# Tuning a minibinder against a Clostridium FliH/HrpE protein

The target is a FliH/type III secretion HrpE domain-containing protein from Clostridium, with this sequence: MQSSYKVIKKNYAISEGNTEIKTDFVIPKEILSNEDSDNTELNSFEKIGAGIIENAQRESKKIIYNAYESAKIIENDAKEMGFKVGYDEGQDIGYQEGYDKGFNEGKIKGNEIVENANFMLFQAKEEYNKFLKEKDLQFRNLVITTVETILKREVNYPEALNELIFETLEEEKRERTFIIKCNSNHYPAIEGEILNFKNKLAFRGEIFVIEDPMLDDGTVIIEKDRGNTTLSIEYSIEKLKEILMEQN

The starting binder is a 71-residue helical miniprotein: MSRSEREERLTRQAEEFLTQLYELAEQPISDDEFARRLEEIVEQALRNGMSPFKIILVIMVFVSYIIRRRR

Predicted structure:
Amino acid sequence: MQSSYKVIKKNYAISEGNTEIKTDFVIPKEILSNEDSDNTELNSFEKIGAGIIENAQRESKKIIYNAYESAKIIENDAKEMGFKVGYDEGQDIGYQEGYDKGFNEGKIKGNEIVENANFMLFQAKEEYNKFLKEKDLQFRNLVITTVETILKREVNYPEALNELIFETLEEEKRERTFIIKCNSNHYPAIEGEILNFKNKLAFRGEIFVIEDPMLDDGTVIIEKDRGNTTLSIEYSIEKLKEILMEQN
Amino acid sequence: MSRSEREERLTRQAEEFLTQLYELAEQPISDDEFARRLEEIVEQALRNGMSPFKIILVIMVFVSYIIRRRR
Repeated sequence: MQSSYKVIKKNYAISEGNTEIKTDFVIPKEILSNEDSDNTELNSFEKIGAGIIENAQRESKKIIYNAYESAKIIENDAKEMGFKVGYDEGQDIGYQEGYDKGFNEGKIKGNEIVENANFMLFQAKEEYNKFLKEKDLQFRNLVITTVETILKREVNYPEALNELIFETLEEEKRERTFIIKCNSNHYPAIEGEILNFKNKLAFRGEIFVIEDPMLDDGTVIIEKDRGNTTLSIEYSIEKLKEILMEQN
Repeated sequence: MSRSEREERLTRQAEEFLTQLYELAEQPISDDEFARRLEEIVEQALRNGMSPFKIILVIMVFVSYIIRRRR
């Protein structure tokens, strides 16, 4: 369909319908004005010519009107189709872009959440291990300090070494002579038990107790044929500390 | 008393002492109260004739067990 408002106007000025289209071929009246009989015949030709032109003008206006109506329909249909196609394409593109954007943003945020969670787990594990180590150390210190305080106090009483001495003598029965060296604090308690030690062990040798003022409370030296044994409560506490605390 | 009988009595003393330590460790008490009760338990073991060396050995077992259990 080729009809347009402007094309119709260019083609014989028909496009305006009510226009001053100058296709009226006006035979000048001055050329034909002289003649009564000519005038009658000329009027008939002019009347026929005017009728032909008038019919042509009416047909032209009808063609232009129909073209105009067709153009309006085409224009409206094109607008409706253009809107529908543009809407559908925009909806499809918008959906896909929104989907892709949401997926990518979700993926990025999800990765950040996982990374943050892993970092938090790592931090929590480090803090838990540190807490366990600190609590283990505090517990060891509490027990060691408490036991040390008690045992250092107990070395001050005279009988503190008696059972330890007895156990040592019991393990070394093949010796013929024991010399027990202790300080003045322990001496009376140890000497007072010598006969009892000999009787319990059925020991036939000799056990002597010698005072040595250079020895600390809680220390005894047992001299025997095969060497010396030194027993010290304070030394034993230090060994306990070494064993329990050295893993730091 | 024979050596075997004395060894059984001392082993029973050590087991009782260790049991008291385990029971103490299960109590929800402050460090000050724990220390006070630990002192009482150790003093009782000394009065019952348990040597300081045996007390130290039992304490080592006790501490090792509690540390493993808290991990």

The site is a largely hydrophobic helical surface with charged edges. The binder's second helix lies along target residues Phe139 to Glu154, while its third also reaches Leu164 and the stretch from Ile233 to Leu244. Every residue below numbered above 100 belongs to the target, and the rest belong to the binder.

All structures and effects here come from computer prediction rather than measurement, so real binding may differ. Each design is built from, and compared with, the best one so far, called the parent sequence.

## Design 1: Leu38Ala

What happens when Leu38, in helix 2, shrinks to alanine?

Prediction: The effect is strongly negative. Leu38 rests against target Val143 and Thr146, and without it the model cannot place the binder reliably. Alanine's lone methyl group probably leaves a gap in the interface.

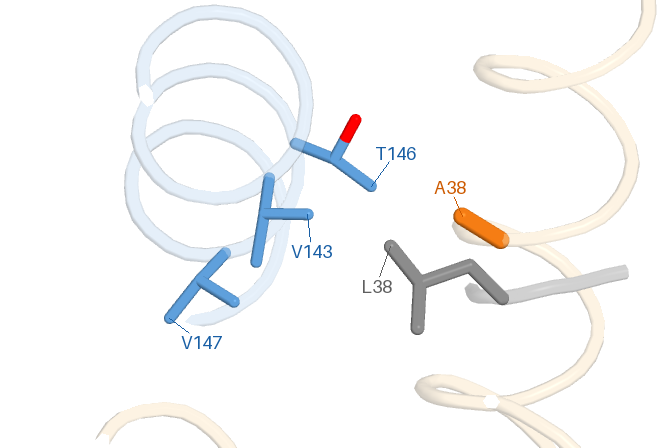
Leu38Ala near Val143, Thr146 and Val147, with the old side chain gray, the new one orange and target residues blue. Each close-up shows one of several predicted models, with close polar atoms joined by dashes; only those that persist from model to model count as bonds in the text.

## Design 2: Ile56Leu

Does it matter whether position 56, in helix 3, is isoleucine or leucine?

Prediction: Binding is improved with leucine. It keeps isoleucine's contacts with target Leu151 and Ser236 and adds Ile237 and Leu240. Branching farther from the backbone seems to suit this hydrophobic recess. Ile56Leu joins the parent sequence.

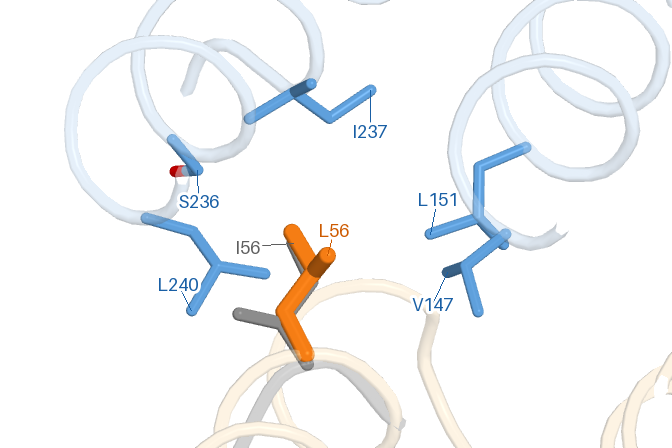
Ile56Leu among target Val147, Leu151, Ser236, Ile237 and Leu240.

## Design 3: Leu38Asn

How does asparagine fare in place of Leu38?

Prediction: It is highly deleterious, and no dependable binding arrangement emerges. Asparagine resembles leucine in shape, but its amide needs hydrogen-bond partners. Together with the alanine result, this suggests that the patch at target Val143 and Thr146 needs nonpolar bulk.

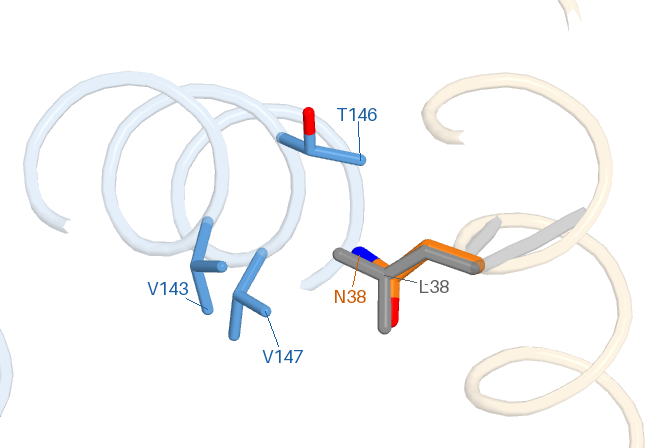
Leu38Asn overlaid on the parent's pose, beside target Val143, Thr146 and Val147.

## Design 4: Leu46Asn

What does asparagine do at position 46, farther along helix 2?

Prediction: Binding is sharply reduced. Leu46 touches target Leu151 and Glu154, whereas asparagine hydrogen-bonds to Glu154 and loses Leu151. A hydrogen bond that competes with water probably cannot repay the lost hydrophobic cover.

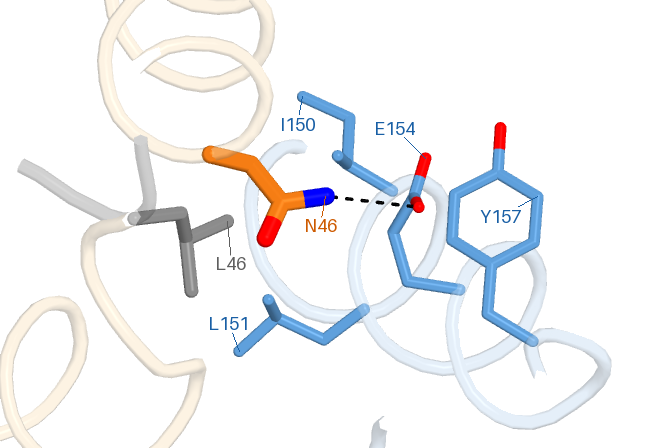
Leu46Asn with target Ile150, Leu151, Glu154 and Tyr157.

## Design 5: Phe34Leu

Can leucine stand in for Phe34 in helix 2?

Prediction: The effect is negative. The phenyl ring spans target Phe139, Leu142 and Val143, but leucine misses Val143. Other contacts slip too, including binder Leu56 with target Leu240, so the larger ring may help seat the binder.

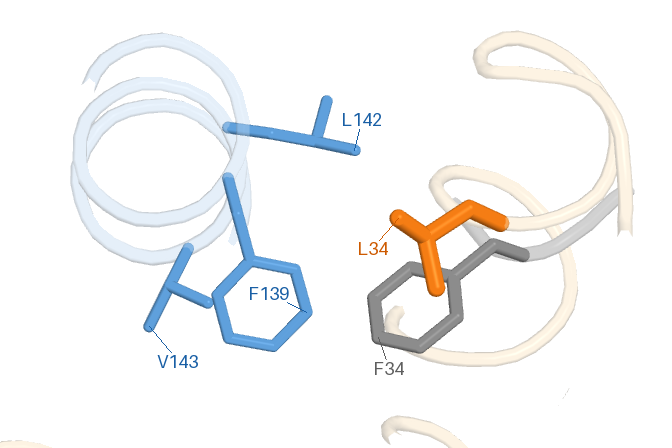
Phe34Leu facing target Phe139, Leu142 and Val143.

## Design 6: Phe53Leu

What about the same substitution at Phe53, in helix 3?

Prediction: Binding is essentially unchanged. Leucine keeps target Leu164 but gives up the ring's contacts with Leu231, Ser232, Ile233 and Ser236. Those may be worth little, or a new salt bridge from binder Arg6 to target Glu163 may compensate. The parent sequence retains Phe53.

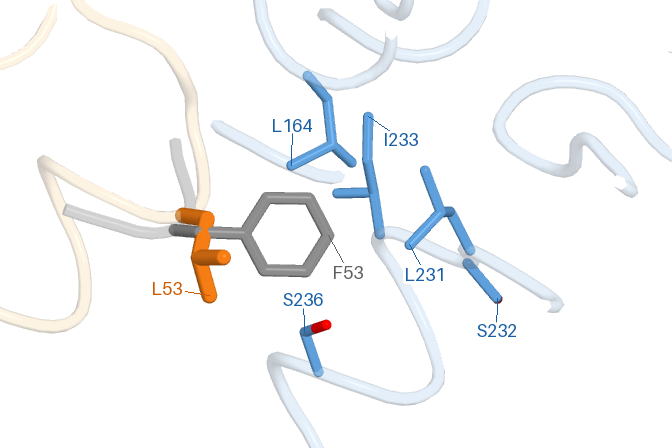
Phe53Leu with target Leu164, Leu231, Ser232, Ile233 and Ser236.

## Design 7: Glu8Arg, Leu38Gln, Glu39Gly, Leu56Ala

How does the binder respond to these mutations across its helices?

Prediction: They severely impair binding, leaving its placement uncertain. Glu8 has no stable target contact, but the others remove both leucines' hydrophobic packing and Glu39's salt bridge to target Arg153. Glycine also tends to destabilize helices. No single cause can be isolated.

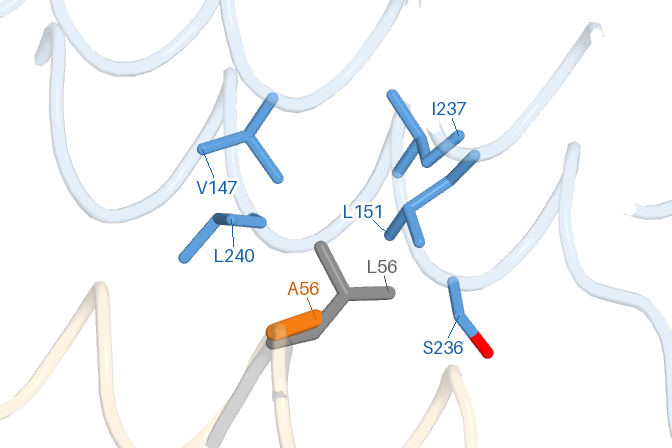
Leu56Ala overlaid on the parent's pose, near target Leu151, Ser236, Ile237 and Leu240.

## Design 8: Arg6Lys, Phe34Ala, Leu56Val, Ile59Phe

What follows from redistributing side-chain bulk while keeping position 6 positive?

Prediction: The combined effect is strongly negative. Lys6 gains a salt bridge to target Glu167 but leaves Phe166, and Phe59 newly reaches Leu240. Meanwhile, Ala34 only grazes Leu142, and Val56 retains just Ser236. The hydrophobic losses plausibly outweigh the gains.

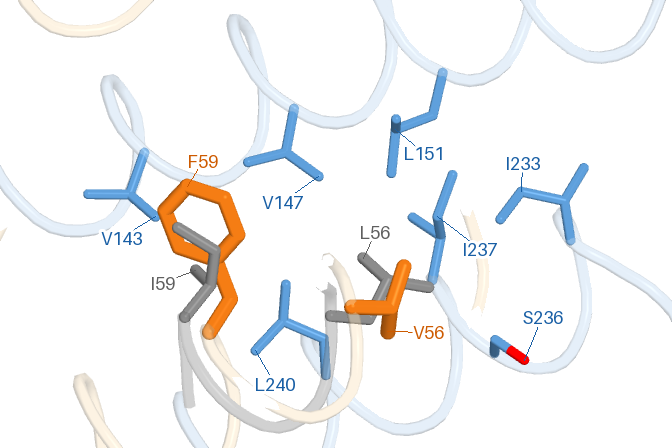
Leu56Val and Ile59Phe with target Val143, Val147, Leu151, Ser236 and Leu240.

## Design 9: Ala35Tyr

What happens when Ala35, in helix 2, grows into tyrosine?

Prediction: The mutation is highly deleterious, and the model no longer settles on a complex. Alanine only brushes target Leu142 and Thr146, but light contact need not mean ample room. A rigid ring may crowd the target helix.

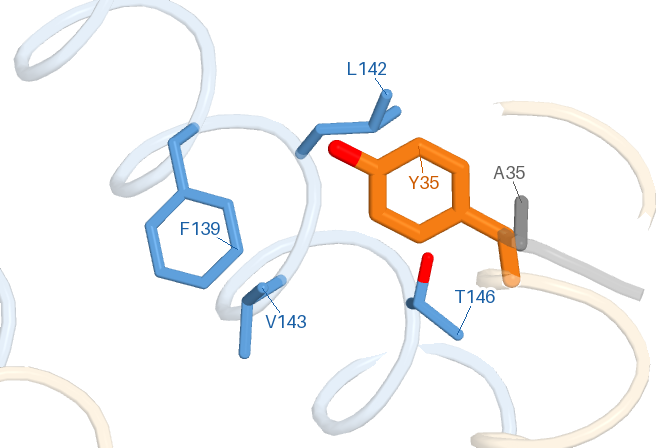
Ala35Tyr beside target Phe139, Leu142, Val143 and Thr146.

## Design 10: Pro52Met

How does methionine compare with Pro52 at the start of helix 3?

Prediction: Binding is greatly improved. Proline touches target Leu151 and Ile233, and methionine extends this to Glu154, Val155 and Ala160. Its long, flexible side chain apparently fills a pocket that proline only borders. Binder Ser51 also gains a hydrogen bond to target Glu167, although Leu46 and Leu56 lose Leu151 and Leu240, respectively. Pro52Met is carried forward.

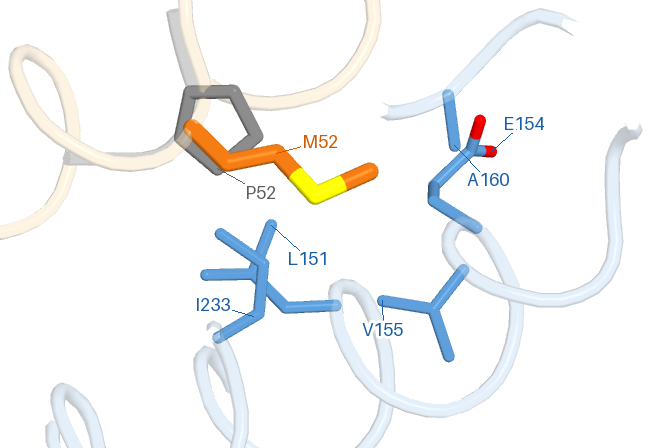
Pro52Met among target Leu151, Glu154, Val155, Ala160 and Ile233.

## Design 11: Ser4Glu, Pro28Gly, Met52Arg, Met60Ala

What comes of replacing these methionines along with two loop residues?

Prediction: Binding drops steeply. Neither loop position engages the target steadily. Arg52 hydrogen-bonds to the backbone of target Leu151 but loses Glu154, Val155 and Ala160. Ala60 only skims Leu240 and Leu244, where methionine lay firmly against Leu240 and Ile243. Both a charge in a greasy pocket and a new cavity could contribute.

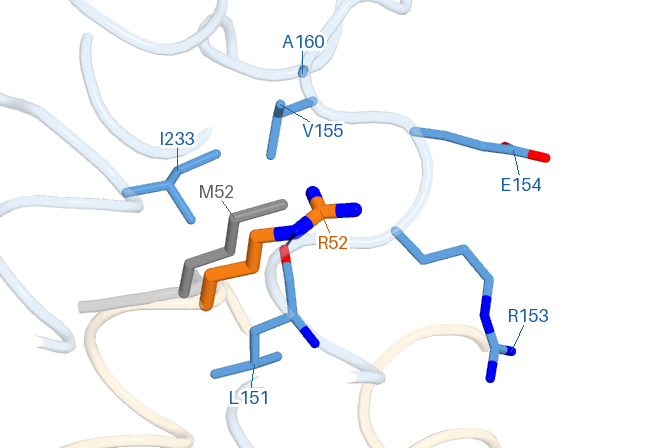
Met52Arg with target Leu151, Glu154, Val155, Ala160 and Ile233.

## Design 12: Asp31Leu, Lys54Asn, Leu56Trp, Ile67Gln

How does this mix of larger, greasier and more polar side chains perform?

Prediction: It greatly impairs binding, with no trustworthy docking. Tryptophan may overfill Leu56's place between target Leu151, Ser236 and Ile237. However, the other mutations also alter residues near the target: Asp31 by Leu142, Lys54 by Glu167, and Ile67 by Asp136 and Arg140. The cause remains open.

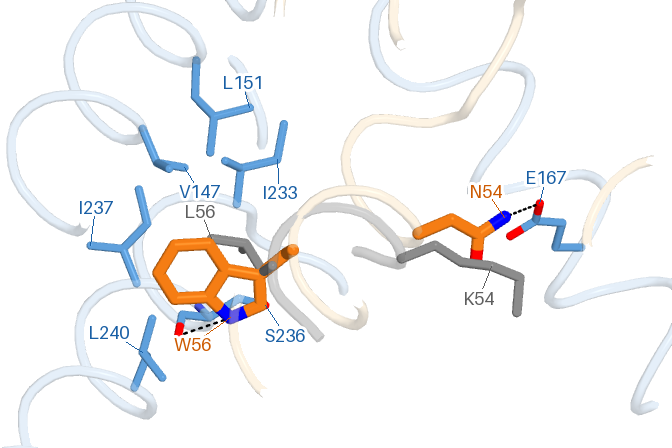
Leu56Trp and Lys54Asn near target Leu151, Glu167, Ser236 and Ile237.

## Design 13: Lys54Gln

What if Lys54, in helix 3, becomes an uncharged glutamine?

Prediction: The effect is strongly negative. Lysine makes only glancing contact with target Glu167, and glutamine has no steady partner. Binder Arg6 also loses Glu163 and Phe166. Positive charge may matter near this acidic edge, though the contacts do not fully explain so large a drop.

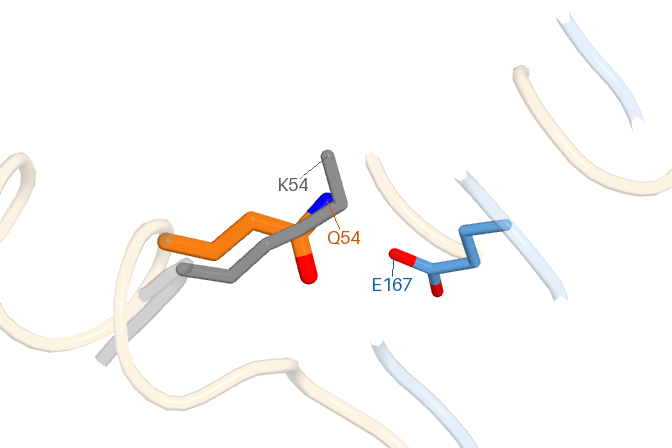
Lys54Gln and target Glu167.

## Design 14: Ala35Gln

How does glutamine behave at position 35?

Prediction: It is neutral. Glutamine fits more closely than alanine against target Leu142 and Thr146 and hydrogen-bonds to the latter, while binder Glu39 loses its salt bridge to Arg153. These changes may cancel. Flexibility could explain why glutamine is tolerated and tyrosine is not. Ala35 stays.

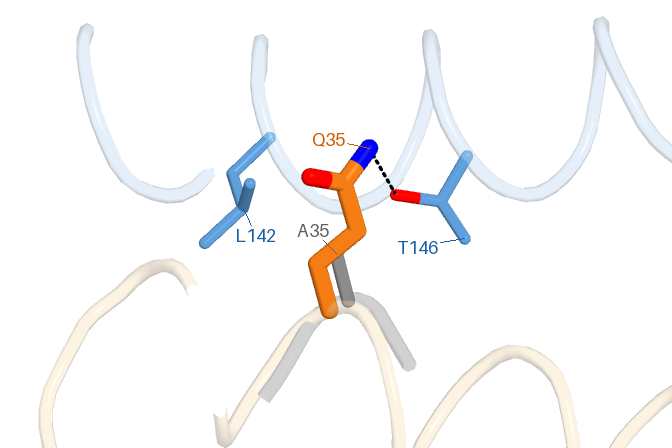
Ala35Gln next to target Leu142 and Thr146.

## Design 15: Phe34Met, Leu38Ile, Phe53His, Met60Asp

What results from pairing hydrophobic swaps in helix 2 with polar ones in helix 3?

Prediction: Binding is much reduced. Ile38 keeps leucine's partners and His53 keeps target Leu164, but Met34 loses Val143 and Asp60 loses Ile243. Binder Val63 and Ile66 also lose Phe139. A carboxylate against target Leu240 is a likely liability, though it is not tested alone.

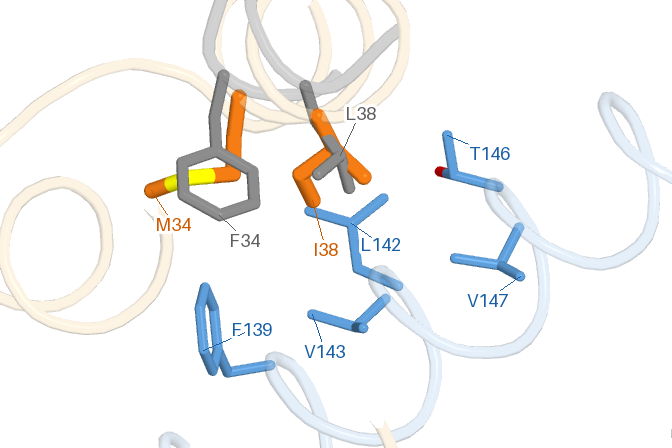
Leu38Ile and Phe34Met with target Phe139, Leu142, Val143, Thr146 and Val147.

## Design 16: Val42Ile, Phe53Leu, Lys54Arg, Met60Ile

What do these conservative mutations do together?

Prediction: The set is beneficial. Ile42 adds target Val147 to valine's contact with Ile150, and Arg54 turns a marginal contact with Glu167 into a salt bridge. Leu53 keeps Leu164, and Ile60 keeps Leu240 and Ile243. The new contacts are plausible contributors, but no mutation can be credited individually. All four enter the parent sequence.

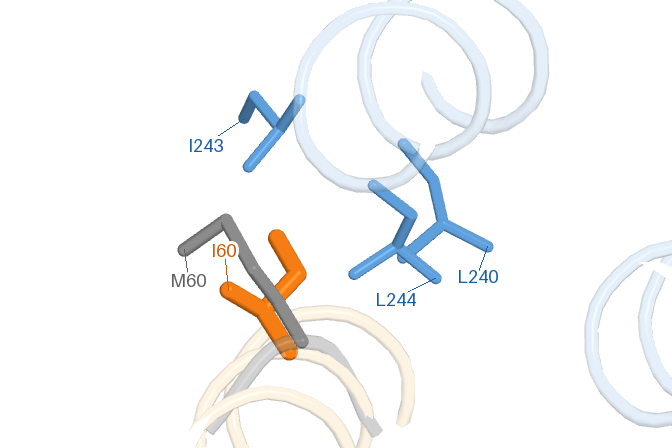
Met60Ile against target Leu240, Ile243 and Leu244.

## Design 17: Phe34Met, Ser51Glu, Ile60Val, Arg71Phe

What happens when hydrophobic substitutions accompany charge changes in the loops?

Prediction: The combination is highly deleterious, yielding no reliable complex. Glutamate replaces Ser51, a hydrogen-bond partner of target Glu167, and could repel both Glu163 and Glu167. Phe71 cannot form arginine's salt bridge to Asp136, while Met34 and Val60 trim hydrophobic bulk. Their separate effects are unknown.

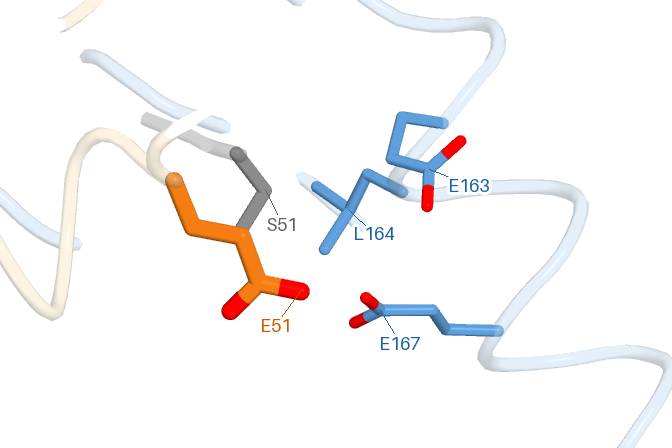
Ser51Glu near target Glu163, Leu164 and Glu167.

## What this target wants

Design 16 is the best overall, with a confidently modelled interface and predicted binding far better than the start. It carries Val42Ile, Pro52Met, Phe53Leu, Lys54Arg, Ile56Leu and Met60Ile.

Its sequence is: MSRSEREERLTRQAEEFLTQLYELAEQPISDDEFARRLEEIIEQALRNGMSMLRILLVIIVFVSYIIRRRR

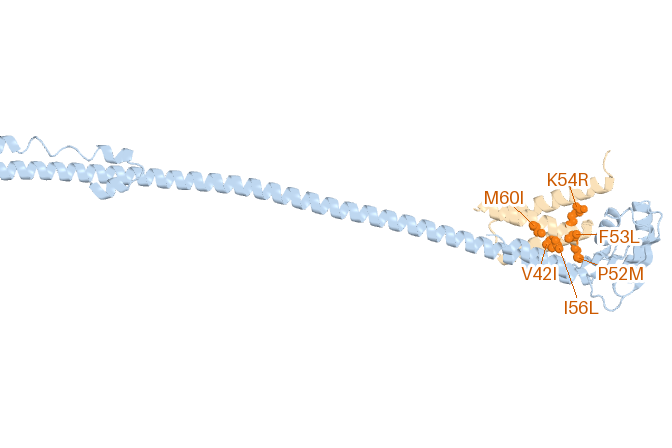
The final complex, with the target pale blue, the binder pale orange and side chains that differ from the start as orange spheres.

The predictions favor a well-fitted hydrophobic core. In helix 2, that means phenylalanine at 34 against target Phe139, Leu142 and Val143, leucine at 38 against Val143 and Thr146, and leucine at 46 beside Glu154. In helix 3, it means methionine at 52 reaching Val155 and leucine at 56 against Leu151. Isoleucines at 42 and 60 also fit, though the evidence comes from combined mutations. Position 53 accepts phenylalanine or leucine.

At the edges, the predictions favor a positive residue at 54 near target Glu167. The best design also pairs Arg6 with Glu163 and Glu170, Glu39 and Glu43 with Arg153, and Arg71 with Asp136.

They argue against shrinking the core side chains at 34 and 38, making 38 or 46 polar, placing a bulky ring at 35, or removing the charge at 54. More tentatively, they discourage acidic residues at 51 and 60.